Target, a DUF5640 domain-containing protein: MQERLERDAPLPTEMQGHWVDVDDPSTGLVVSGGEVTYSGQGVDYDYKLIGQADGAVTVSLKVNDESKDDTFQRSNITELVITPDGELHAYNVKFASQFARVSR

Starting nanobody (VHH): QLQLVESGGGLVQAGGSLRLSCTASGFTLGMGWFRQGPGKEREFVASISYSGVNTYYADSVKGRFTISRDNAKNTLYLQMNSLKSEDTAVYYCAATKLAYSTEEEGFAYWGKGTRVTVSS

The site spans target strands bearing Thr58, Ser60, Thr78, Glu79, Val81, His89 and Tyr91, a helical stretch with Asp70, Gln73 and Arg74, and the loop from Asn92 to Phe95. Numbering runs sequentially along each chain and follows no antibody scheme. All structures and changes in binding described here are predictions, not measurements. Each step alters the nanobody's parent sequence, meaning the best design so far.

## Step 1: Positions 29, 96, 98 and 106

The substitutions are Leu29 to Phe, Thr96 to Ser, Leu98 to Tyr and Gly106 to Tyr. Leu29 rests on target His89, Leu98 grazes target Tyr91 and Ala96, and the other two make no stable contact.

Predicted binding is improved, and all four are carried forward. Phe29 covers target Val81, Thr83 and His89, Tyr98 meets target His89 and Ala96, and Tyr106 lies against target Lys94, hydrogen-bonding to its backbone. Broader aromatic contact probably helps, although no single substitution can be credited.

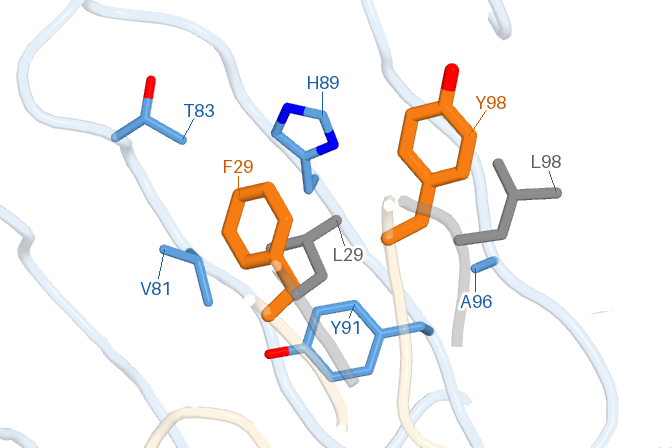
Leu29 to Phe and Leu98 to Tyr near target Val81, Thr83, His89 and Ala96, with old side chains gray, new ones orange and target residues blue. These views use one predicted model apiece and draw its polar contacts as dashes; some don't hold up in repeat predictions, and the text doesn't count them.

## Step 2: Positions 54, 55, 56 and 106

This step combines Asn54 to Ile, Thr55 to Val, Tyr56 to Met and Tyr106 to Val. The original residues hydrogen-bond to target Thr78, Gln73, Arg74 and Lys94, respectively.

The variant is far inferior by the score and is discarded. No reliable binding geometry emerges. Removing several polar side chains may be responsible, but their effects cannot be separated.

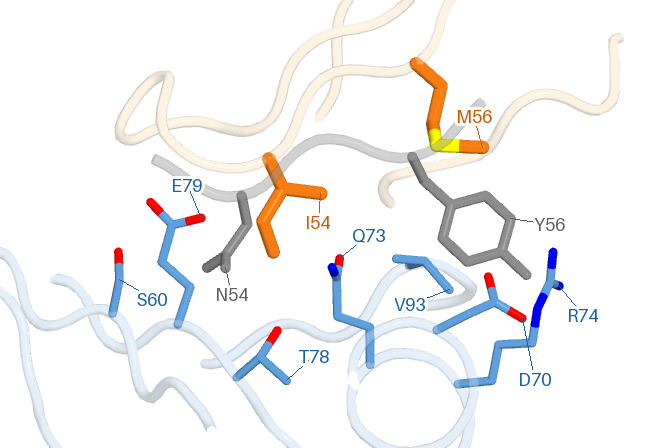
Asn54 to Ile and Tyr56 to Met, with target Asp70, Gln73, Arg74 and Thr78.

## Step 3: Position 56

Tyr56 to Leu replaces a ring that touches target Asp70, Gln73, Arg74 and Val93 and hydrogen-bonds to Arg74.

Predicted binding is essentially unchanged, so the parent sequence stays. Leucine retains only target Gln73 and Val93, and binder Lys62 loses its salt bridge to target Asp70. New contacts may compensate, with Phe29 reaching target Tyr91 and Asn54 hydrogen-bonding to target Lys62.

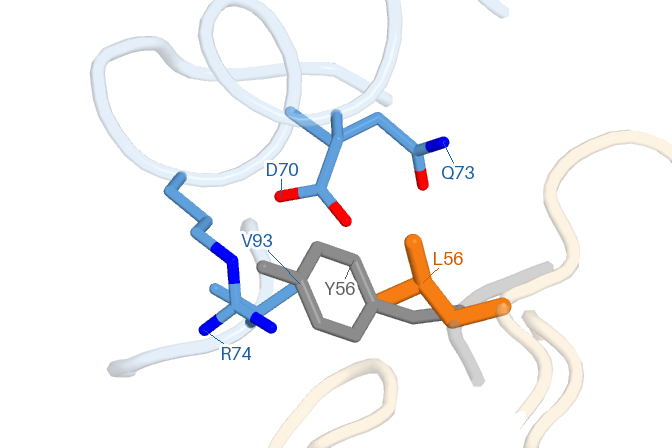
Tyr56 to Leu beside target Asp70, Gln73, Arg74 and Val93.

## Step 4: Positions 49, 50, 56 and 98

Ser49 to Asn, Tyr50 to Leu, Tyr56 to Glu and Tyr98 to Leu are made together. Ser49 hydrogen-bonds to target Glu79, Tyr50 and Tyr98 lie on the target's strands, and Tyr56 meets its helix.

The combination underperforms badly in silico and is dropped, with no dependable model of the complex. Losing three rings and placing a carboxylate near target Asp70 are plausible causes, as is disturbing the Glu79 bond.

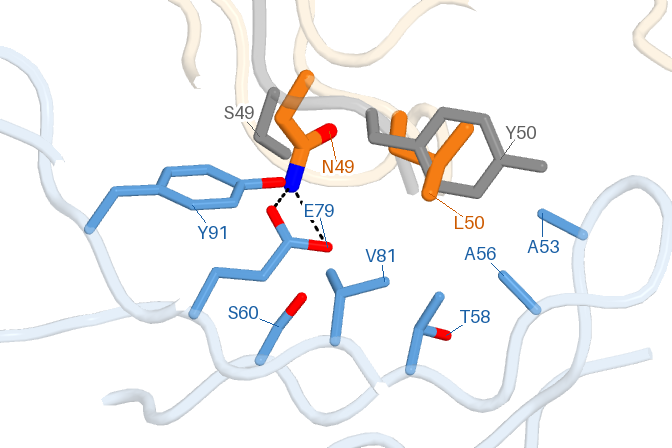
Tyr50 to Leu and Ser49 to Asn, with target Thr58, Glu79 and Val81.

## Step 5: Position 50

Tyr50 to Arg alters a residue that rests on target Ala56, Thr58 and Val81 and bonds through its backbone to target Glu79.

The substitution is expected to reduce affinity and is not kept. Arginine makes backbone hydrogen bonds to target Glu79 and Tyr91 but packs only against Val81. A flexible, charged chain probably covers this largely nonpolar patch less well than a ring.

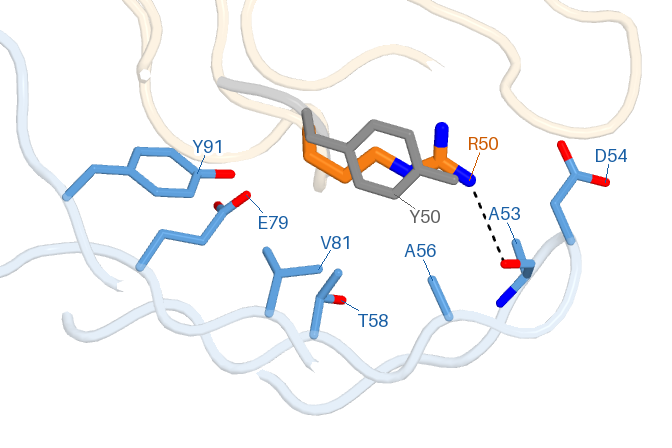
Tyr50 to Arg near target Ala56, Thr58, Glu79 and Val81.

## Step 6: Position 100

Tyr100 to Val changes a residue that hydrogen-bonds to target Gln73 and Thr78 while lying against Tyr91, Asn92 and Val93.

Predicted binding is sharply reduced, and Tyr100 stays. The variant cannot be placed on the target with confidence. Valine is presumably too short for this space, and its side chain offers no hydrogen bond.

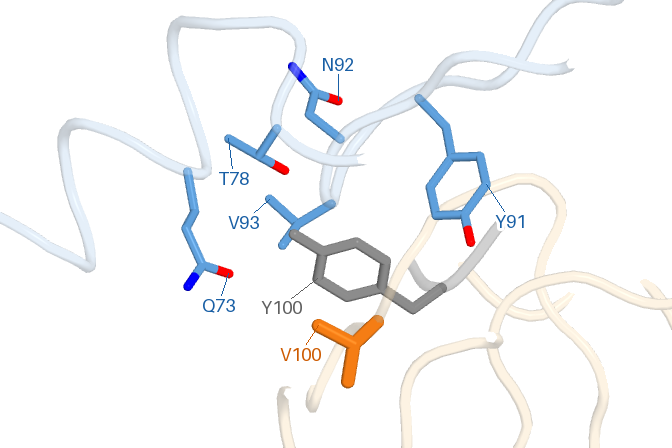
Tyr100 to Val among target Gln73, Thr78, Tyr91, Asn92 and Val93.

## Step 7: Position 101

Ser101 to Tyr replaces a small residue hydrogen-bonded to the backbone of target Val93.

This variant is far superior by the score and becomes the parent sequence. Tyr101 gives up that bond and settles against target Lys94 and Phe95, while binder Tyr50 gains packing and a hydrogen bond at target Ala53. The ring likely suits the surface formed by phenylalanine and the hydrocarbon part of lysine.

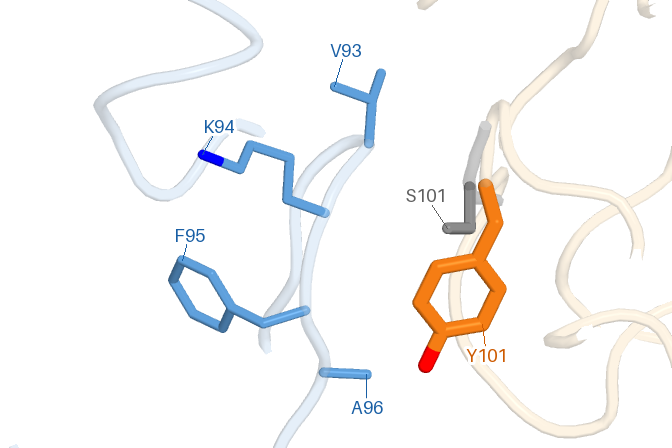
Ser101 to Tyr beside target Val93, Lys94 and Phe95.

## Step 8: Position 101

Tyr101 to Val puts a branched aliphatic residue in place of the ring touching target Lys94 and Phe95.

A large reduction in affinity is expected, so tyrosine is retained. Valine reaches only target Val93, and Tyr50 loses its hydrogen bonds to target Ala53 and Glu79. Hydrophobicity without reach appears insufficient.

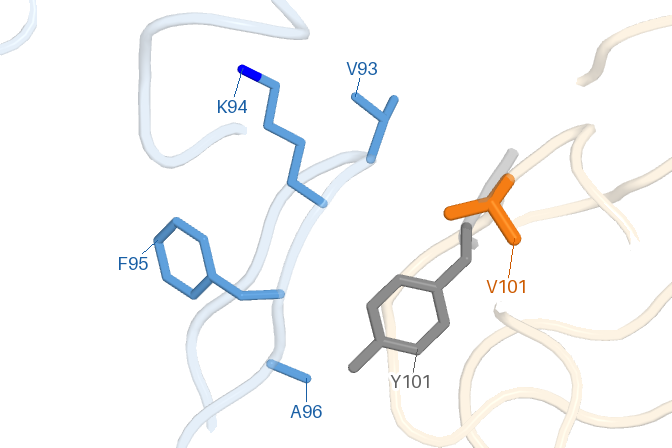
Tyr101 to Val with target Val93, Lys94 and Phe95.

## Step 9: Position 101

Tyr101 to Thr exchanges the same ring, on target Lys94 and Phe95, for a small hydroxyl-bearing side chain.

Threonine strongly underperforms in silico and is not adopted. It bonds to the backbone of target Val93, as serine did, and the salt bridge to target Asp70 disappears. The series suggests that ring packing is worth more here than that hydrogen bond.

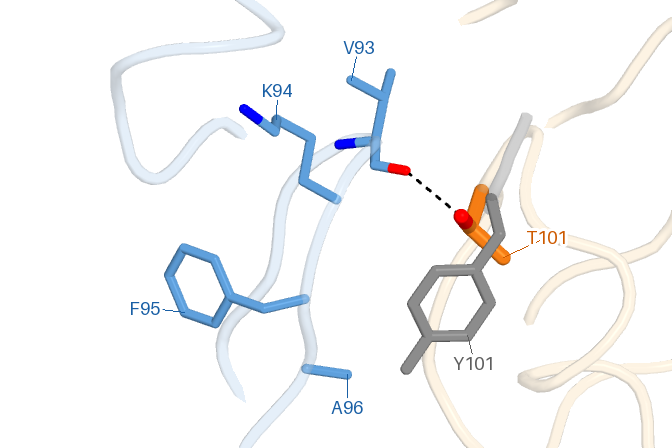
Tyr101 to Thr near target Val93, Lys94 and Phe95.

## Step 10: Position 107

Phe107 to Tyr adds a hydroxyl to a residue with no persistent target contact.

The substitution is expected to enhance affinity and joins the parent sequence. Tyr107 also lacks a stable contact, but binder Thr102 gains a backbone-to-backbone hydrogen bond with target Val93. An indirect effect on loop shape is possible, though direct contacts do not explain the gain.

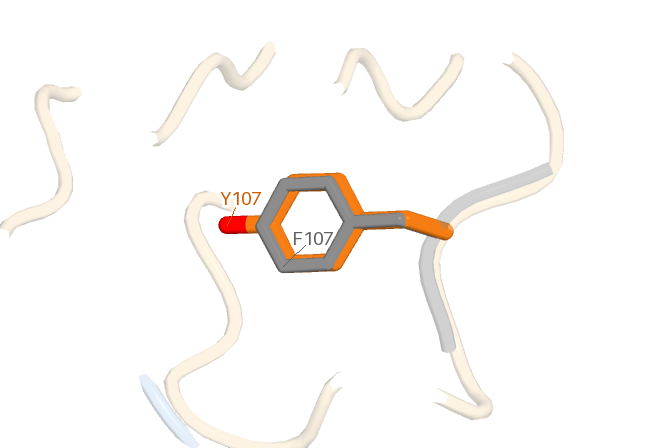
Phe107 to Tyr, with no target residue near enough to be drawn.

## Step 11: Position 100

Tyr100 to Phe keeps the ring and removes the hydroxyl that bonds to target Gln73 and Thr78.

By the score, the result is far inferior, and the parent sequence stands. Phenylalanine still contacts target Tyr91, Asn92 and Val93 but forms neither hydrogen bond, which points to the hydroxyl as a major contributor.

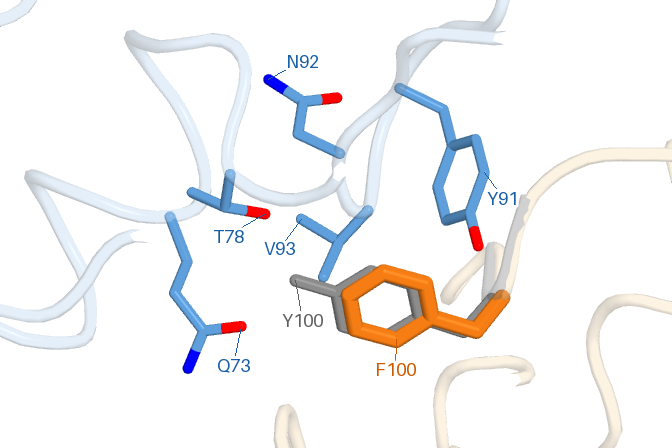
Tyr100 to Phe with target Gln73, Thr78, Tyr91, Asn92 and Val93.

## Step 12: Position 49

Ser49 to Leu places a nonpolar side chain where serine hydrogen-bonds to target Glu79.

Predicted binding is greatly reduced, and serine is kept. The modelled complex is too uncertain to assign contacts. Leucine cannot supply the side-chain bond and may crowd the carboxylate.

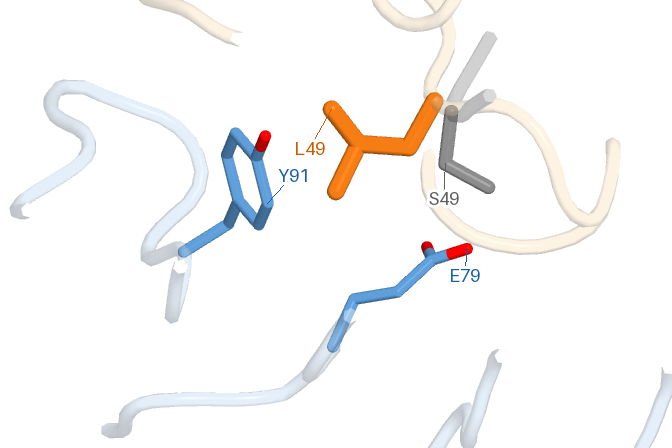
Ser49 to Leu beside target Glu79 and Tyr91.

## Step 13: Position 49

Ser49 to Tyr gives this partner of target Glu79 a hydroxyl carried on a ring.

The variant underperforms by a wide margin in silico and is set aside, again without a trustworthy bound structure. A hydroxyl alone seems inadequate, so small size probably matters at this position.

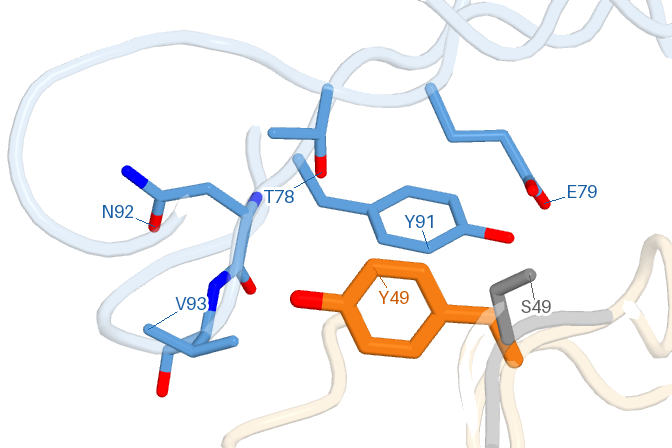
Ser49 to Tyr near target Thr78, Glu79 and Tyr91.

## Step 14: Position 53

Val53 to Ala shortens a side chain touching target Gln2, Leu49 and Ser60.

Predicted binding is about the same, and valine remains. Ala53 loses that packing but bonds through its backbone to target Lys62, while the Ser51 backbone bonds to target Gln2. Either these bonds compensate or the packing contributes little.

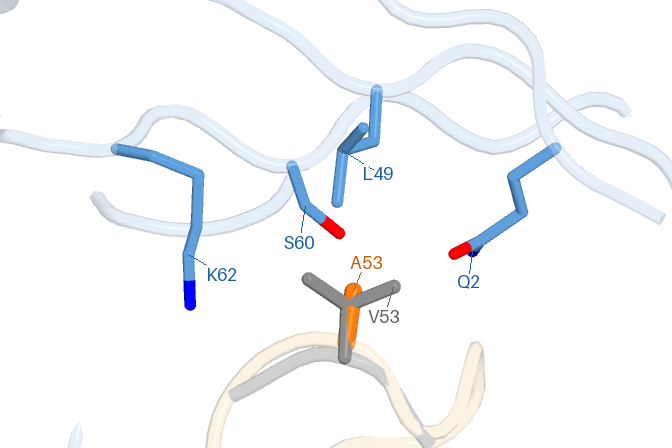
Val53 to Ala with target Gln2, Leu49, Ser60 and Lys62.

## Step 15: Position 99

Ala99 to Tyr enlarges a residue that sits against target Tyr91.

This is expected to reduce affinity substantially, so alanine stays. Tyr99 contacts target Lys94 and Phe95 instead, and Tyr50 loses its hydrogen bonds to target Ala53 and Glu79. Despite some gains elsewhere, the added bulk may shift the binder's seating on the strands.

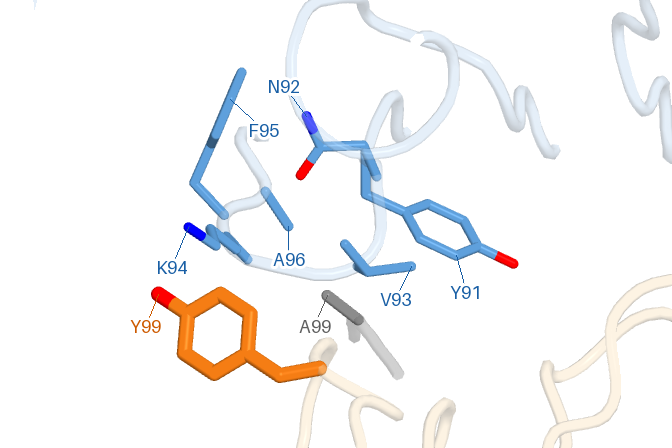
Ala99 to Tyr near target Tyr91, Lys94 and Phe95.

## Step 16: Position 56

Tyr56 to Leu is made in the current parent sequence, where tyrosine still touches target Asp70, Gln73, Arg74 and Val93 and bonds to Arg74.

Here the variant is far inferior by the score and is rejected. Leucine contacts only target Asp70 and Val93, while Ala99 loses target Tyr91 and Tyr101 loses target Phe95. The same substitution is neutral in step 3, suggesting that the arrangement with Tyr101 and Tyr107 depends more on Tyr56.

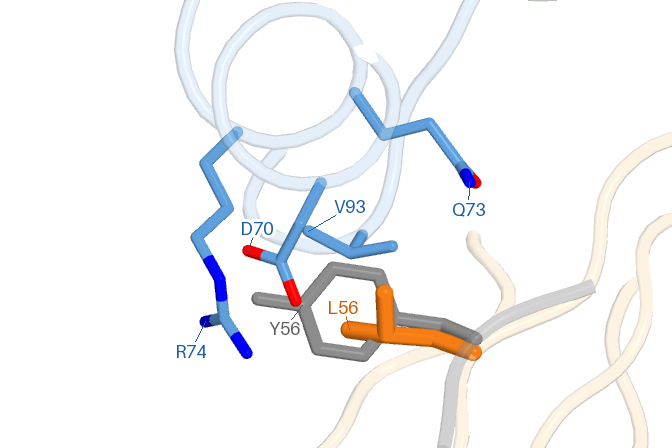
Tyr56 to Leu among target Asp70, Gln73, Arg74 and Val93.

## The best design and the target's preferences

The highest-ranked sequence is: QLQLVESGGGLVQAGGSLRLSCTASGFTFGMGWFRQGPGKEREFVASISYSGVNTYYADSVKGRFTISRDNAKNTLYLQMNSLKSEDTAVYYCAASKYAYYTEEEYYAYWGKGTRVTVSS

It carries the substitutions of steps 1, 7 and 10, far outperforms the start in silico and has a confidently predicted interface.

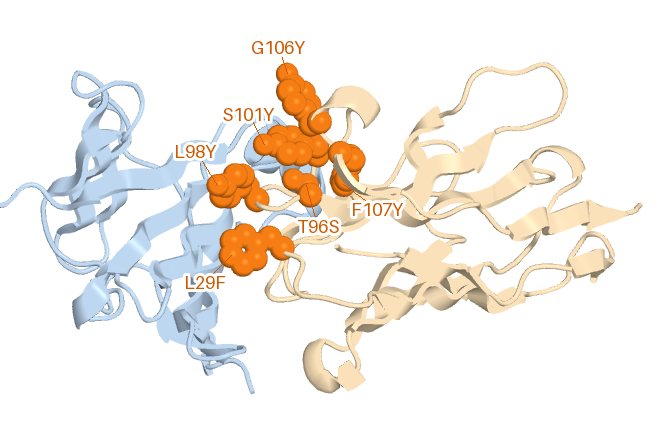
The final complex, with the target pale blue, the binder pale orange and side chains differing from the start as orange spheres.

The predictions favor a binder that combines aromatic coverage with well-placed hydroxyls. Position 100 calls for tyrosine, whose hydroxyl reaches target Gln73 and Thr78. Position 101 favors a large ring against target Lys94 and Phe95. Tyr50 suits the patch around target Thr58 and Val81, and Tyr56 links the target's helix to Val93, a role that matters in the final background. Small residues are preferred beside these rings: serine at 49 for target Glu79, and alanine at 99 against target Tyr91.

Phe29, Ser96, Tyr98 and Tyr106 are supported only as a group, Tyr107 appears to help indirectly, and position 53 accepts valine or alanine. The predictions disfavor bulk at 49 or 99, arginine at 50, small residues at 101 and loss of the hydroxyl at 100. They also caution against assuming that a substitution tolerated in one parent sequence, such as leucine at 56, is tolerated in the next.